# Mutating an antibody Fv against a cyanobacterial PIN domain protein

The starting design was an antibody Fv that could not be placed reliably on its target, a PIN domain-containing protein from Cyanobacteriota. Nothing here was measured at the bench: the structures and outcomes are all predictions.

Target: MKVLLDTNIIIDIALERQPYFTNSETVLAFVEQGQIEGYISASTISDLYYLIRKQKGRDLTIEFLQEILTFCQIATVNQAAIRMAFTTNFQDFEDSIQYSTAVVNQLDAIITRNPQDFPIITPRIITPEQLIAELTNSH

Starting design: VH: EVQLVESGGGLVQPGGSLRLSCAASGFNVKFYYMHWVRQAPGKGLEWVASIDVHDGNTYYADSVKGRFTISADTSKNTAYLQMNSLRAEDTAVYYCARGKLASRRGLAYWGQGTLVTVSS VL: DIQMTQSPSSLSASVGDRVTITCRASQSVGLSLAWYQQKPGKAPKLLIYSTLVLQSGVPSRFSGSRSGTDFTLTISSLQPEDFATYYCQQYDTNPLTFGQGTKVEIK

A model of the two together, with the target as the first chain:
């Protein structure tokens, strides 16, 4: 299963944000182990750097992102994704880009704590808790 | 490539002091939590102390609070445990441990341990 | 403090047996639970973290599960190299606490 990890999933881990940290860490652990294929939007990388650097400084942020990218893949944000984002018209334009990136890269799901931000059915919009339940109960 | 090597253990009298070192290689201690876990002979594992080396925050088990101090020297890539007012019940093998960057509380990497014996 | 109660304290099993070790937390720890293997004279080795996730290099015969505050380590087909003591550990709340250990002996 190929999934797009929303920015907050990674931020939760980097900044140890409770109560979300444990579930976000578990999702990323499934990616690291290879049970799911994790993708991060190319536009998300710069957001991650900016937000994490504010609290943890430049050096830690770069090392953290480099470690994440040893097992997460970058989802390309190309012209097709951007053109689609303008027609998607979600409340937040960044969410439109994330959705459109997932579609263009043929990803199966978007993992987010805020499914209301993605008012669509396909690809699936799954919370960390729902994903963990599916991966632990699917046999 | 990640290696942790403890040193500084030995025999000490009750009320004495020891300083344990955990020399790290293959990573920069500045970016990780470093932990000390001990195991008394024939007994289970007991967490002793932790340091978030980046932020400088320290955490201690109640059994050692006020007597033990965890620290780190990033220039030497080494964590320390200063043990004061030692008691017989502090006799144990002391392990240094580090978690993964993405999971700071899991103890993924361990040293081989150093024996501390507190005896008259 | 969160107490971690392991059972059994020891067990004997044959190669190929399914072995189950249980760890109960005195209060909720979410998924913040790890399992370690320790052989005599050696440092502990992380097997499982976040209740469910195998550490890299750990054989797939090891698995973890949870029901409420009850956590389970399962070895689906016991191998001779699995003779060891196993510890659970919660890392949700300070102080970090370990179970008392389960010694697995092969017969």
């Amino acid at each position: 299963m190929k999934v797009l990890l929303d920015t907050n999933i990674i931020i939760d881990i980097a900044l140890e944000r409770q109560p979300y940290f444990t579930n976000s860490e578990t999702v990323l652990a499934f990616v690291e182990q290879g049970q799911i294929e994790g993708y991060i939007s190319a536009s998300t990388i710069s957001d991650l750097y900016y937000l994490i650097r504010k609290q943890k400084g430049r050096d830690l942020t770069i090392e953290f992102l480099q470690e994440i990218l040893t097992f997460c893949q970058i989802a390309t944000v190309n012209q097709a994704a951007i053109r689609m984002a303008f027609t998607t018209n979600f409340q937040d334009f960044e969410d439109s880009i994330q959705y459109s990136t997932a579609v263009v890269n043929q990803l199966d799901a978007i993992i987010t704590r805020n499914p209301q931000d993605f008012p669509i059915i396909t690809p699936r919009i799954i919370t960390p808790e729902q994903l963990i339940a599916e991966l632990t109960n699917s046999h | 490539e990640v290696q942790l090597v403890e040193s500084g253990g030995g025999l000490v009298q009750p009320g004495g002091s020891l300083r344990l070192s955990c020399a790290a290689s293959g990573f920069n201690v500045k970016f990780y939590y470093m932990h000390w876990v001990r195991q008394a002979p024939g007994k289970g594992l007991e967490w002793v102390a932790s340091i978030d080396v980046h932020d400088g925050n320290t955490y201690y088990a109640d059994s050692v609070k006020g007597r033990f101090t965890i620290s780190a020297d990033t220039s030497k890539n080494t964590a320390y445990l200063q043990m004061n007012s030692l008691r017989a019940e502090d006799t144990a093998v002391y392990y240094c441990a580090r978690g993964k960057l993405a999971s700071r509380r899991g103890l993924a990497y361990w040293g081989q341990g150093t024996l501390v014996t507190v005896s008259s | 403090d969160i107490q971690m109660t392991q059972s059994p304290s020891s067990l004997s099993a044959s190669v190929g047996d399914r072995v189950t070790i249980t760890c109960r937390a005195s209060q909720s720890v979410g998924l913040s639970l790890a399992w370690y293997q320790q052989k005599p004279g050696k440092a502990p080795k992380l097997l499982i973290y976040s209740t469910l996730v195998l550490q890299s290099g750990v054989p797939s015969r090891f698995s973890g599960s949870r029901s409420g505050t009850d956590f389970t380590l399962t070895i689906s087909s016991l191998q001779p190299e699995d003779f060891a003591t196993y510890y659970c550990q919660q890392y949700d709340t300070n102080p970090l606490t370990f179970g008392q250990g389960t010694k697995v002996e092969i017969k």

Numbering is sequential along each chain. Binder residues are marked VH or VL, and the parent sequence means the best design at that point.

## VH L101→A with VL L54→E

This mutant shortened a CDR-H3 leucine and made a CDR-L2 leucine acidic. With the starting placement uncertain, neither had identifiable partners. It scored below the parent sequence. Its position was equally unsettled, so no contacts explained the drop, and neither mutation could be singled out.

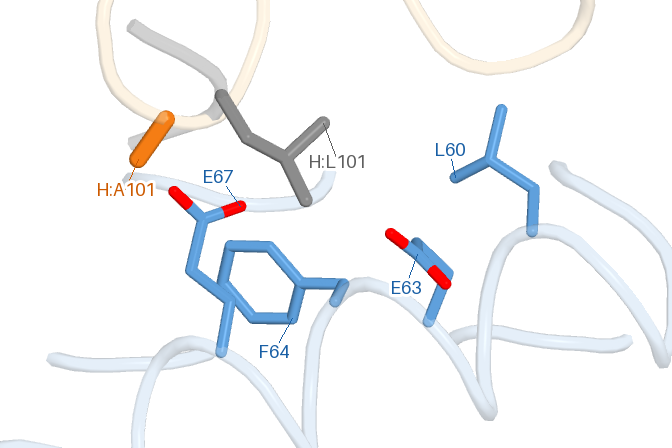
VH L101→A is shown with target L60, E63, F64 and E67, with the old side chain in gray, the new one in orange and the target residues in blue. Here and below, any dashes link polar atoms that lie close in one sampled model; the text counts only contacts that most of the models share.

## VH F31→Y

Tyrosine added a hydroxyl to a CDR-H1 ring whose contacts were unknown. The mutant scored below the parent sequence. The Fv still had no dependable placement, leaving the cause unclear.

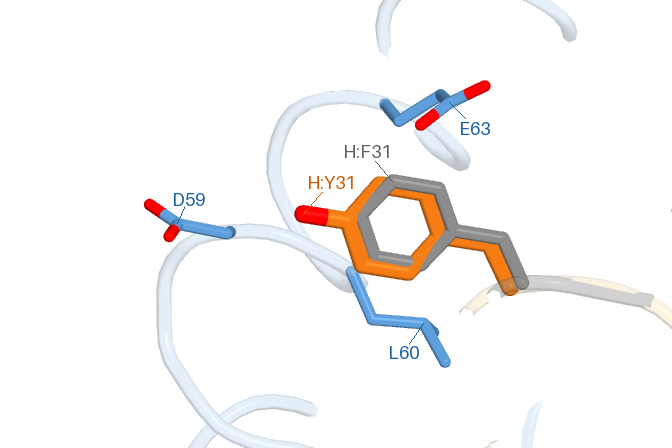
VH F31→Y is shown with target D59, L60 and E63.

## VH L101→M with VL V53→L

These two hydrophobic swaps, in CDR-H3 and CDR-L2, also replaced residues with no assigned partners. Together they scored below the parent sequence. No trustworthy interface emerged to show why.

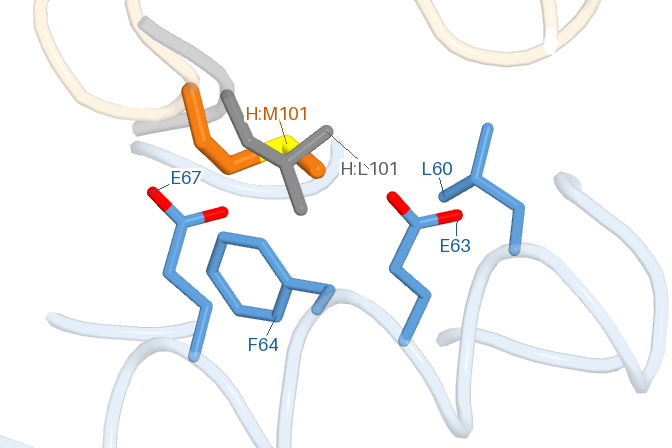
VH L101→M appears beside target L60, E63, F64 and E67.

## VH A102→G with VH R104→K

At two CDR-H3 positions with unresolved contacts, this mutant removed a methyl group and exchanged one positive side chain for another. It scored below the parent sequence, and its placement stayed uncertain. Glycine may have loosened the loop, but the mutations were not tested separately.

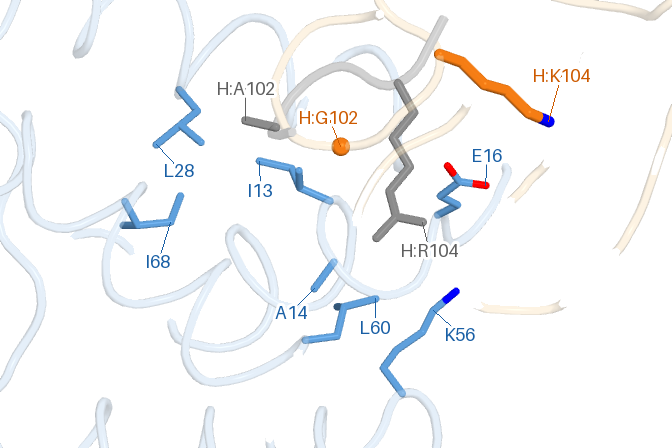
VH A102→G and VH R104→K are drawn with target I13, A14, E16, L28, K56, L60 and I68.

## VH A102→S

The same alanine, still without a known partner, gained a hydroxyl. This mutant scored above the parent sequence and replaced it.

The Fv now had a credible position on the target, with VH S102 hydrogen-bonded to target E32. A small donor facing a carboxylate may have helped anchor the loop while adding little bulk.

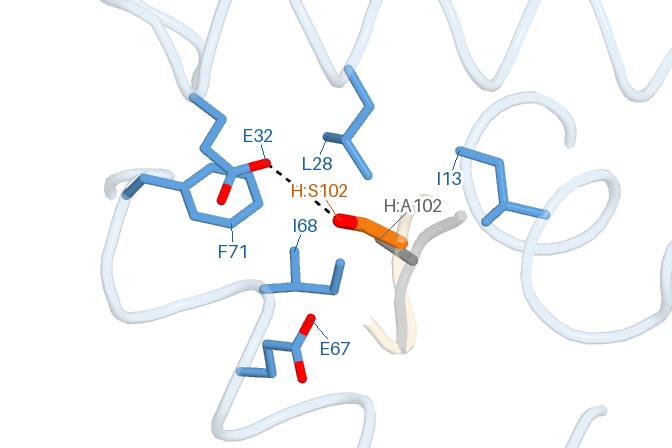
VH A102→S is shown with target I13, L28, E32, E67, I68 and F71.

## VH K100→H

Histidine replaced a CDR-H3 lysine that lay against target E32 and formed a salt bridge with it. The result scored below the parent sequence, and the placement became unreliable again. Being shorter and mostly neutral, histidine probably could not reproduce that charge pair.

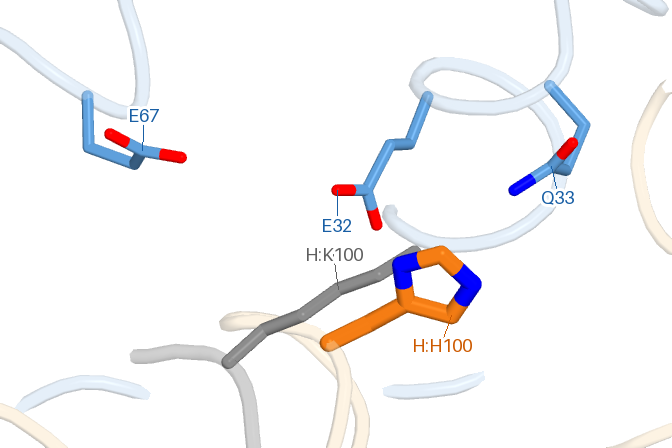
VH K100→H appears with target E32, Q33 and E67.

## VH S103→R with VL S32→A

Two serines changed together. VH S103 in CDR-H3 had rested against target E25, while VL S32 in CDR-L1 had hydrogen-bonded to target T22. The pair scored above the parent sequence, and both mutations were kept.

The Fv shifted on the target. VH R103 lay against target A14, E16 and F64 and formed a salt bridge with that glutamate, though it also came near the positive target K56. VL A32 only grazed target T22.

Elsewhere, VH Y32 gained a hydrogen bond to target E63, and VH S102 gained one to target E67. VH L101 picked up target F71 while losing contact with target E63 and F64 and a backbone hydrogen bond to target E67. Arginine plausibly suited a patch that offered nonpolar surface for its stem and an acid for its tip, but the gain could have come from either mutation.

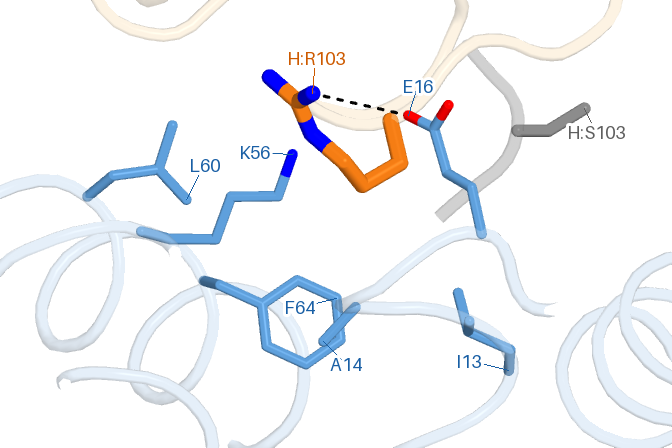
VH S103→R is shown with target I13, A14, E16, K56, L60 and F64, with the old binder overlaid on the new pose.

## VH K30→Y with VH F31→L

In CDR-H1, VH K30 had formed a salt bridge with target D59, and VH F31 had covered target D59, L60 and E63. Changing them to tyrosine and leucine gave a mutant that scored far below the parent sequence.

The Fv could no longer be placed with confidence. Losing a charge pair and a broad ring together may have undermined this loop's contacts, though each mutation's share was unknown.

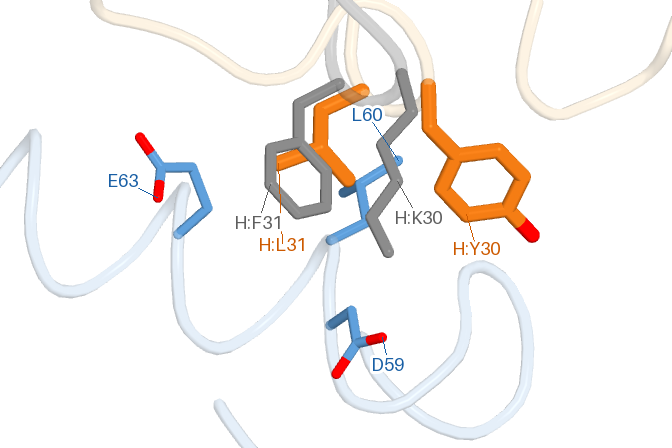
VH K30→Y and VH F31→L are drawn with target D59, L60 and E63.

## VH F31→S

Here only the ring lying across target D59, L60 and E63 was replaced, by a small polar side chain. Serine scored below the parent sequence.

It still touched target L60 and E63 and added a hydrogen bond to the latter, but lost target D59. VH R103 also gained contact with target I13. These additions apparently did not make up for the missing aromatic surface.

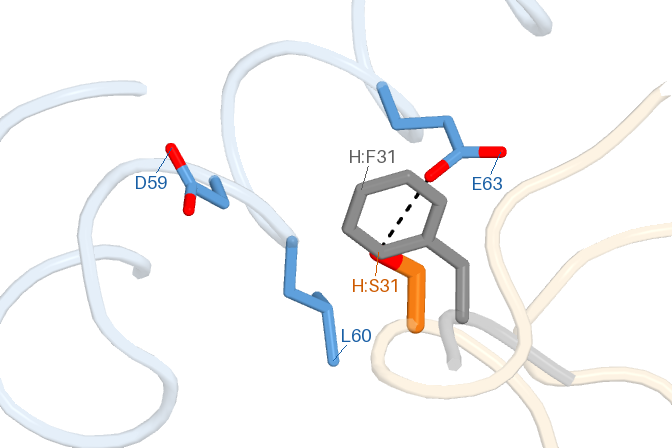
VH F31→S appears beside target D59, L60 and E63.

## VH D55→W

A bulky tryptophan replaced the CDR-H2 aspartate that formed a salt bridge with target K56. This mutant scored far below the parent sequence and had no reliable placement. The lost charge, the added bulk or both could have been responsible.

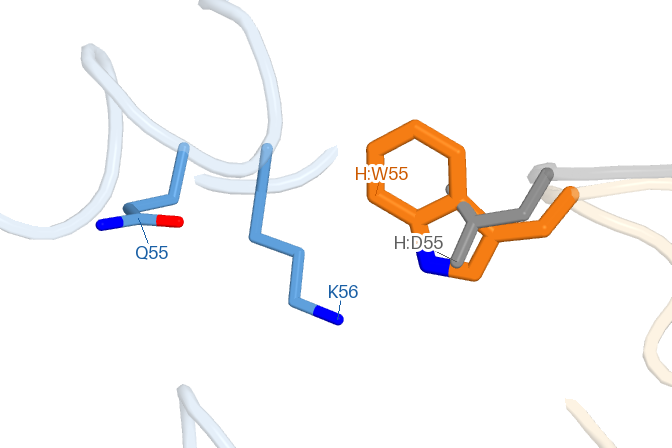
VH D55→W is shown with target Q55 and K56.

## VH F31→A

Alanine left just a methyl group where phenylalanine had met target D59, L60 and E63. The mutant scored far below the parent sequence, with no well-defined interface. It probably fared worse than serine because it gave up the ring without offering a side-chain hydrogen bond in return.

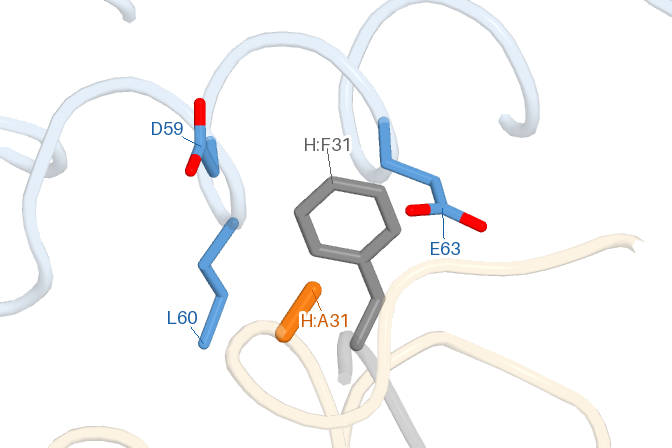
VH F31→A is drawn with target D59, L60 and E63.

## VH F31→H

This mutation put a smaller, more polar ring in place of the one contacting target D59, L60 and E63. Histidine scored below the parent sequence.

It kept those partners, and the contact changes lay in the other chain. VL D92 gained a hydrogen bond to target T22, but VL Y49, VL S50 and VL L52 lost their contacts with target A29, T26 and T136, respectively. A subtle change in how the Fv sat may have accounted for the drop.

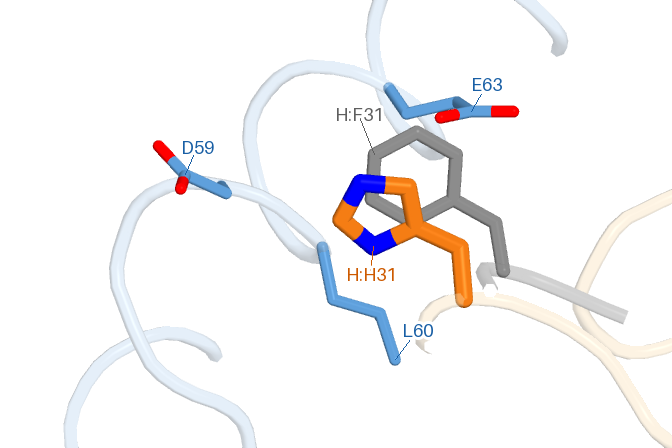
VH F31→H is shown beside target D59, L60 and E63.

## VH R104→S

Serine replaced a CDR-H3 arginine that only brushed target E16, F21 and E25. The mutant scored above the parent sequence and was carried forward.

VH S104 made just a glancing contact with target E25, so no new bond explained the gain. Removing a long, flexible, underused side chain next to the positive VH R103 may have eased crowding or repulsion.

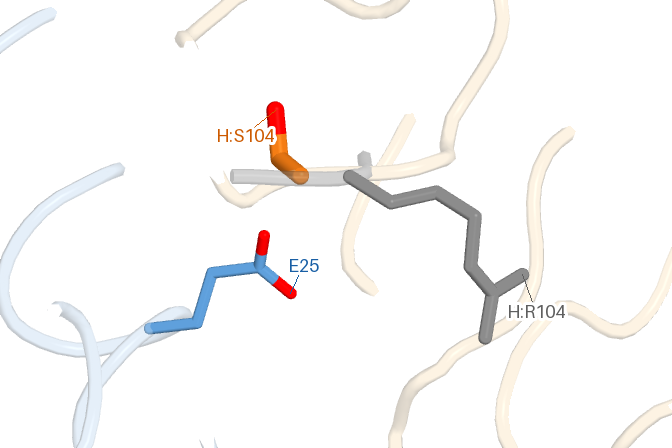
VH R104→S appears with target E25.

## VL Y49→W

Tryptophan took the place of a framework tyrosine that sat against target A29 and hydrogen-bonded to target E32. Scoring above the parent sequence, this mutant was kept.

VL W49 gave up that hydrogen bond but spanned target E25 and A29. VH S104 gained a hydrogen bond to target E25, while VH H54 stopped packing against target K56. The larger ring probably covered this helix face better, and the new serine bond may have contributed.

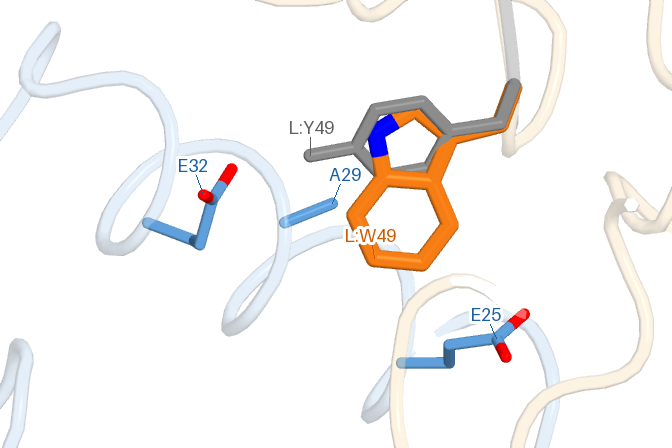
VL Y49→W is shown with target E25, A29 and E32.

## The resulting design

The best design carried VH A102→S, VH S103→R, VH R104→S, VL S32→A and VL Y49→W. It scored far above the start, and its interface was predicted with confidence.

Final design: VH: EVQLVESGGGLVQPGGSLRLSCAASGFNVKFYYMHWVRQAPGKGLEWVASIDVHDGNTYYADSVKGRFTISADTSKNTAYLQMNSLRAEDTAVYYCARGKLSRSRGLAYWGQGTLVTVSS VL: DIQMTQSPSSLSASVGDRVTITCRASQSVGLALAWYQQKPGKAPKLLIWSTLVLQSGVPSRFSGSRSGTDFTLTISSLQPEDFATYYCQQYDTNPLTFGQGTKVEIK

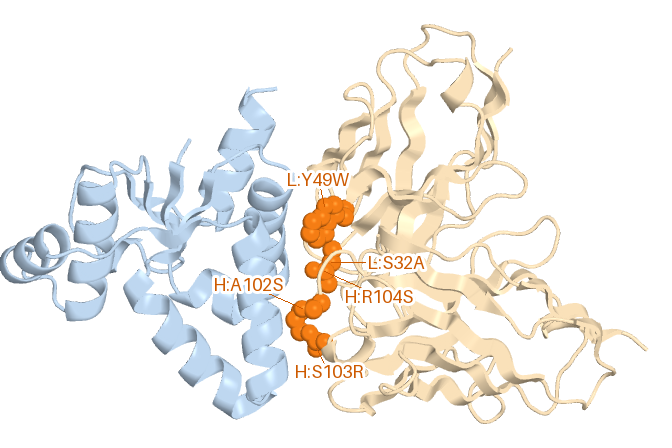
The whole final complex is shown with the target in pale blue, the binder in pale orange and the side chains that differ from the start as orange spheres.

## What the predictions favored

Against this mostly helical site, the predictions favored positive side chains and hydrogen-bond donors positioned to reach its acids. VH K30, VH K100 and VH R103 formed salt bridges with target D59, E32 and E16, respectively. Small hydroxyl groups suited VH S102 and VH S104, which bonded to target E67 and E25, while VH Y32 and VH Y33 bonded to target E67 and E16.

Aromatic and aliphatic side chains supplied much of the packing. VH F31 lay over target L60 and its neighbours, VH L101 met target F71, and VL W49 covered target E25 and A29. VL L31, VL L52 and VL V53 extended the interface across target T26, F30, I132 and T136.

The predictions argued against small or polar replacements for VH F31, histidine in place of VH K100, and a long, loosely engaged arginine at VH position 104. They also disfavored tryptophan in place of VH D55, although that aspartate's salt bridge was not among the final contacts. Even on this acid-rich surface, positive charge appeared to help mainly where it reached a specific partner.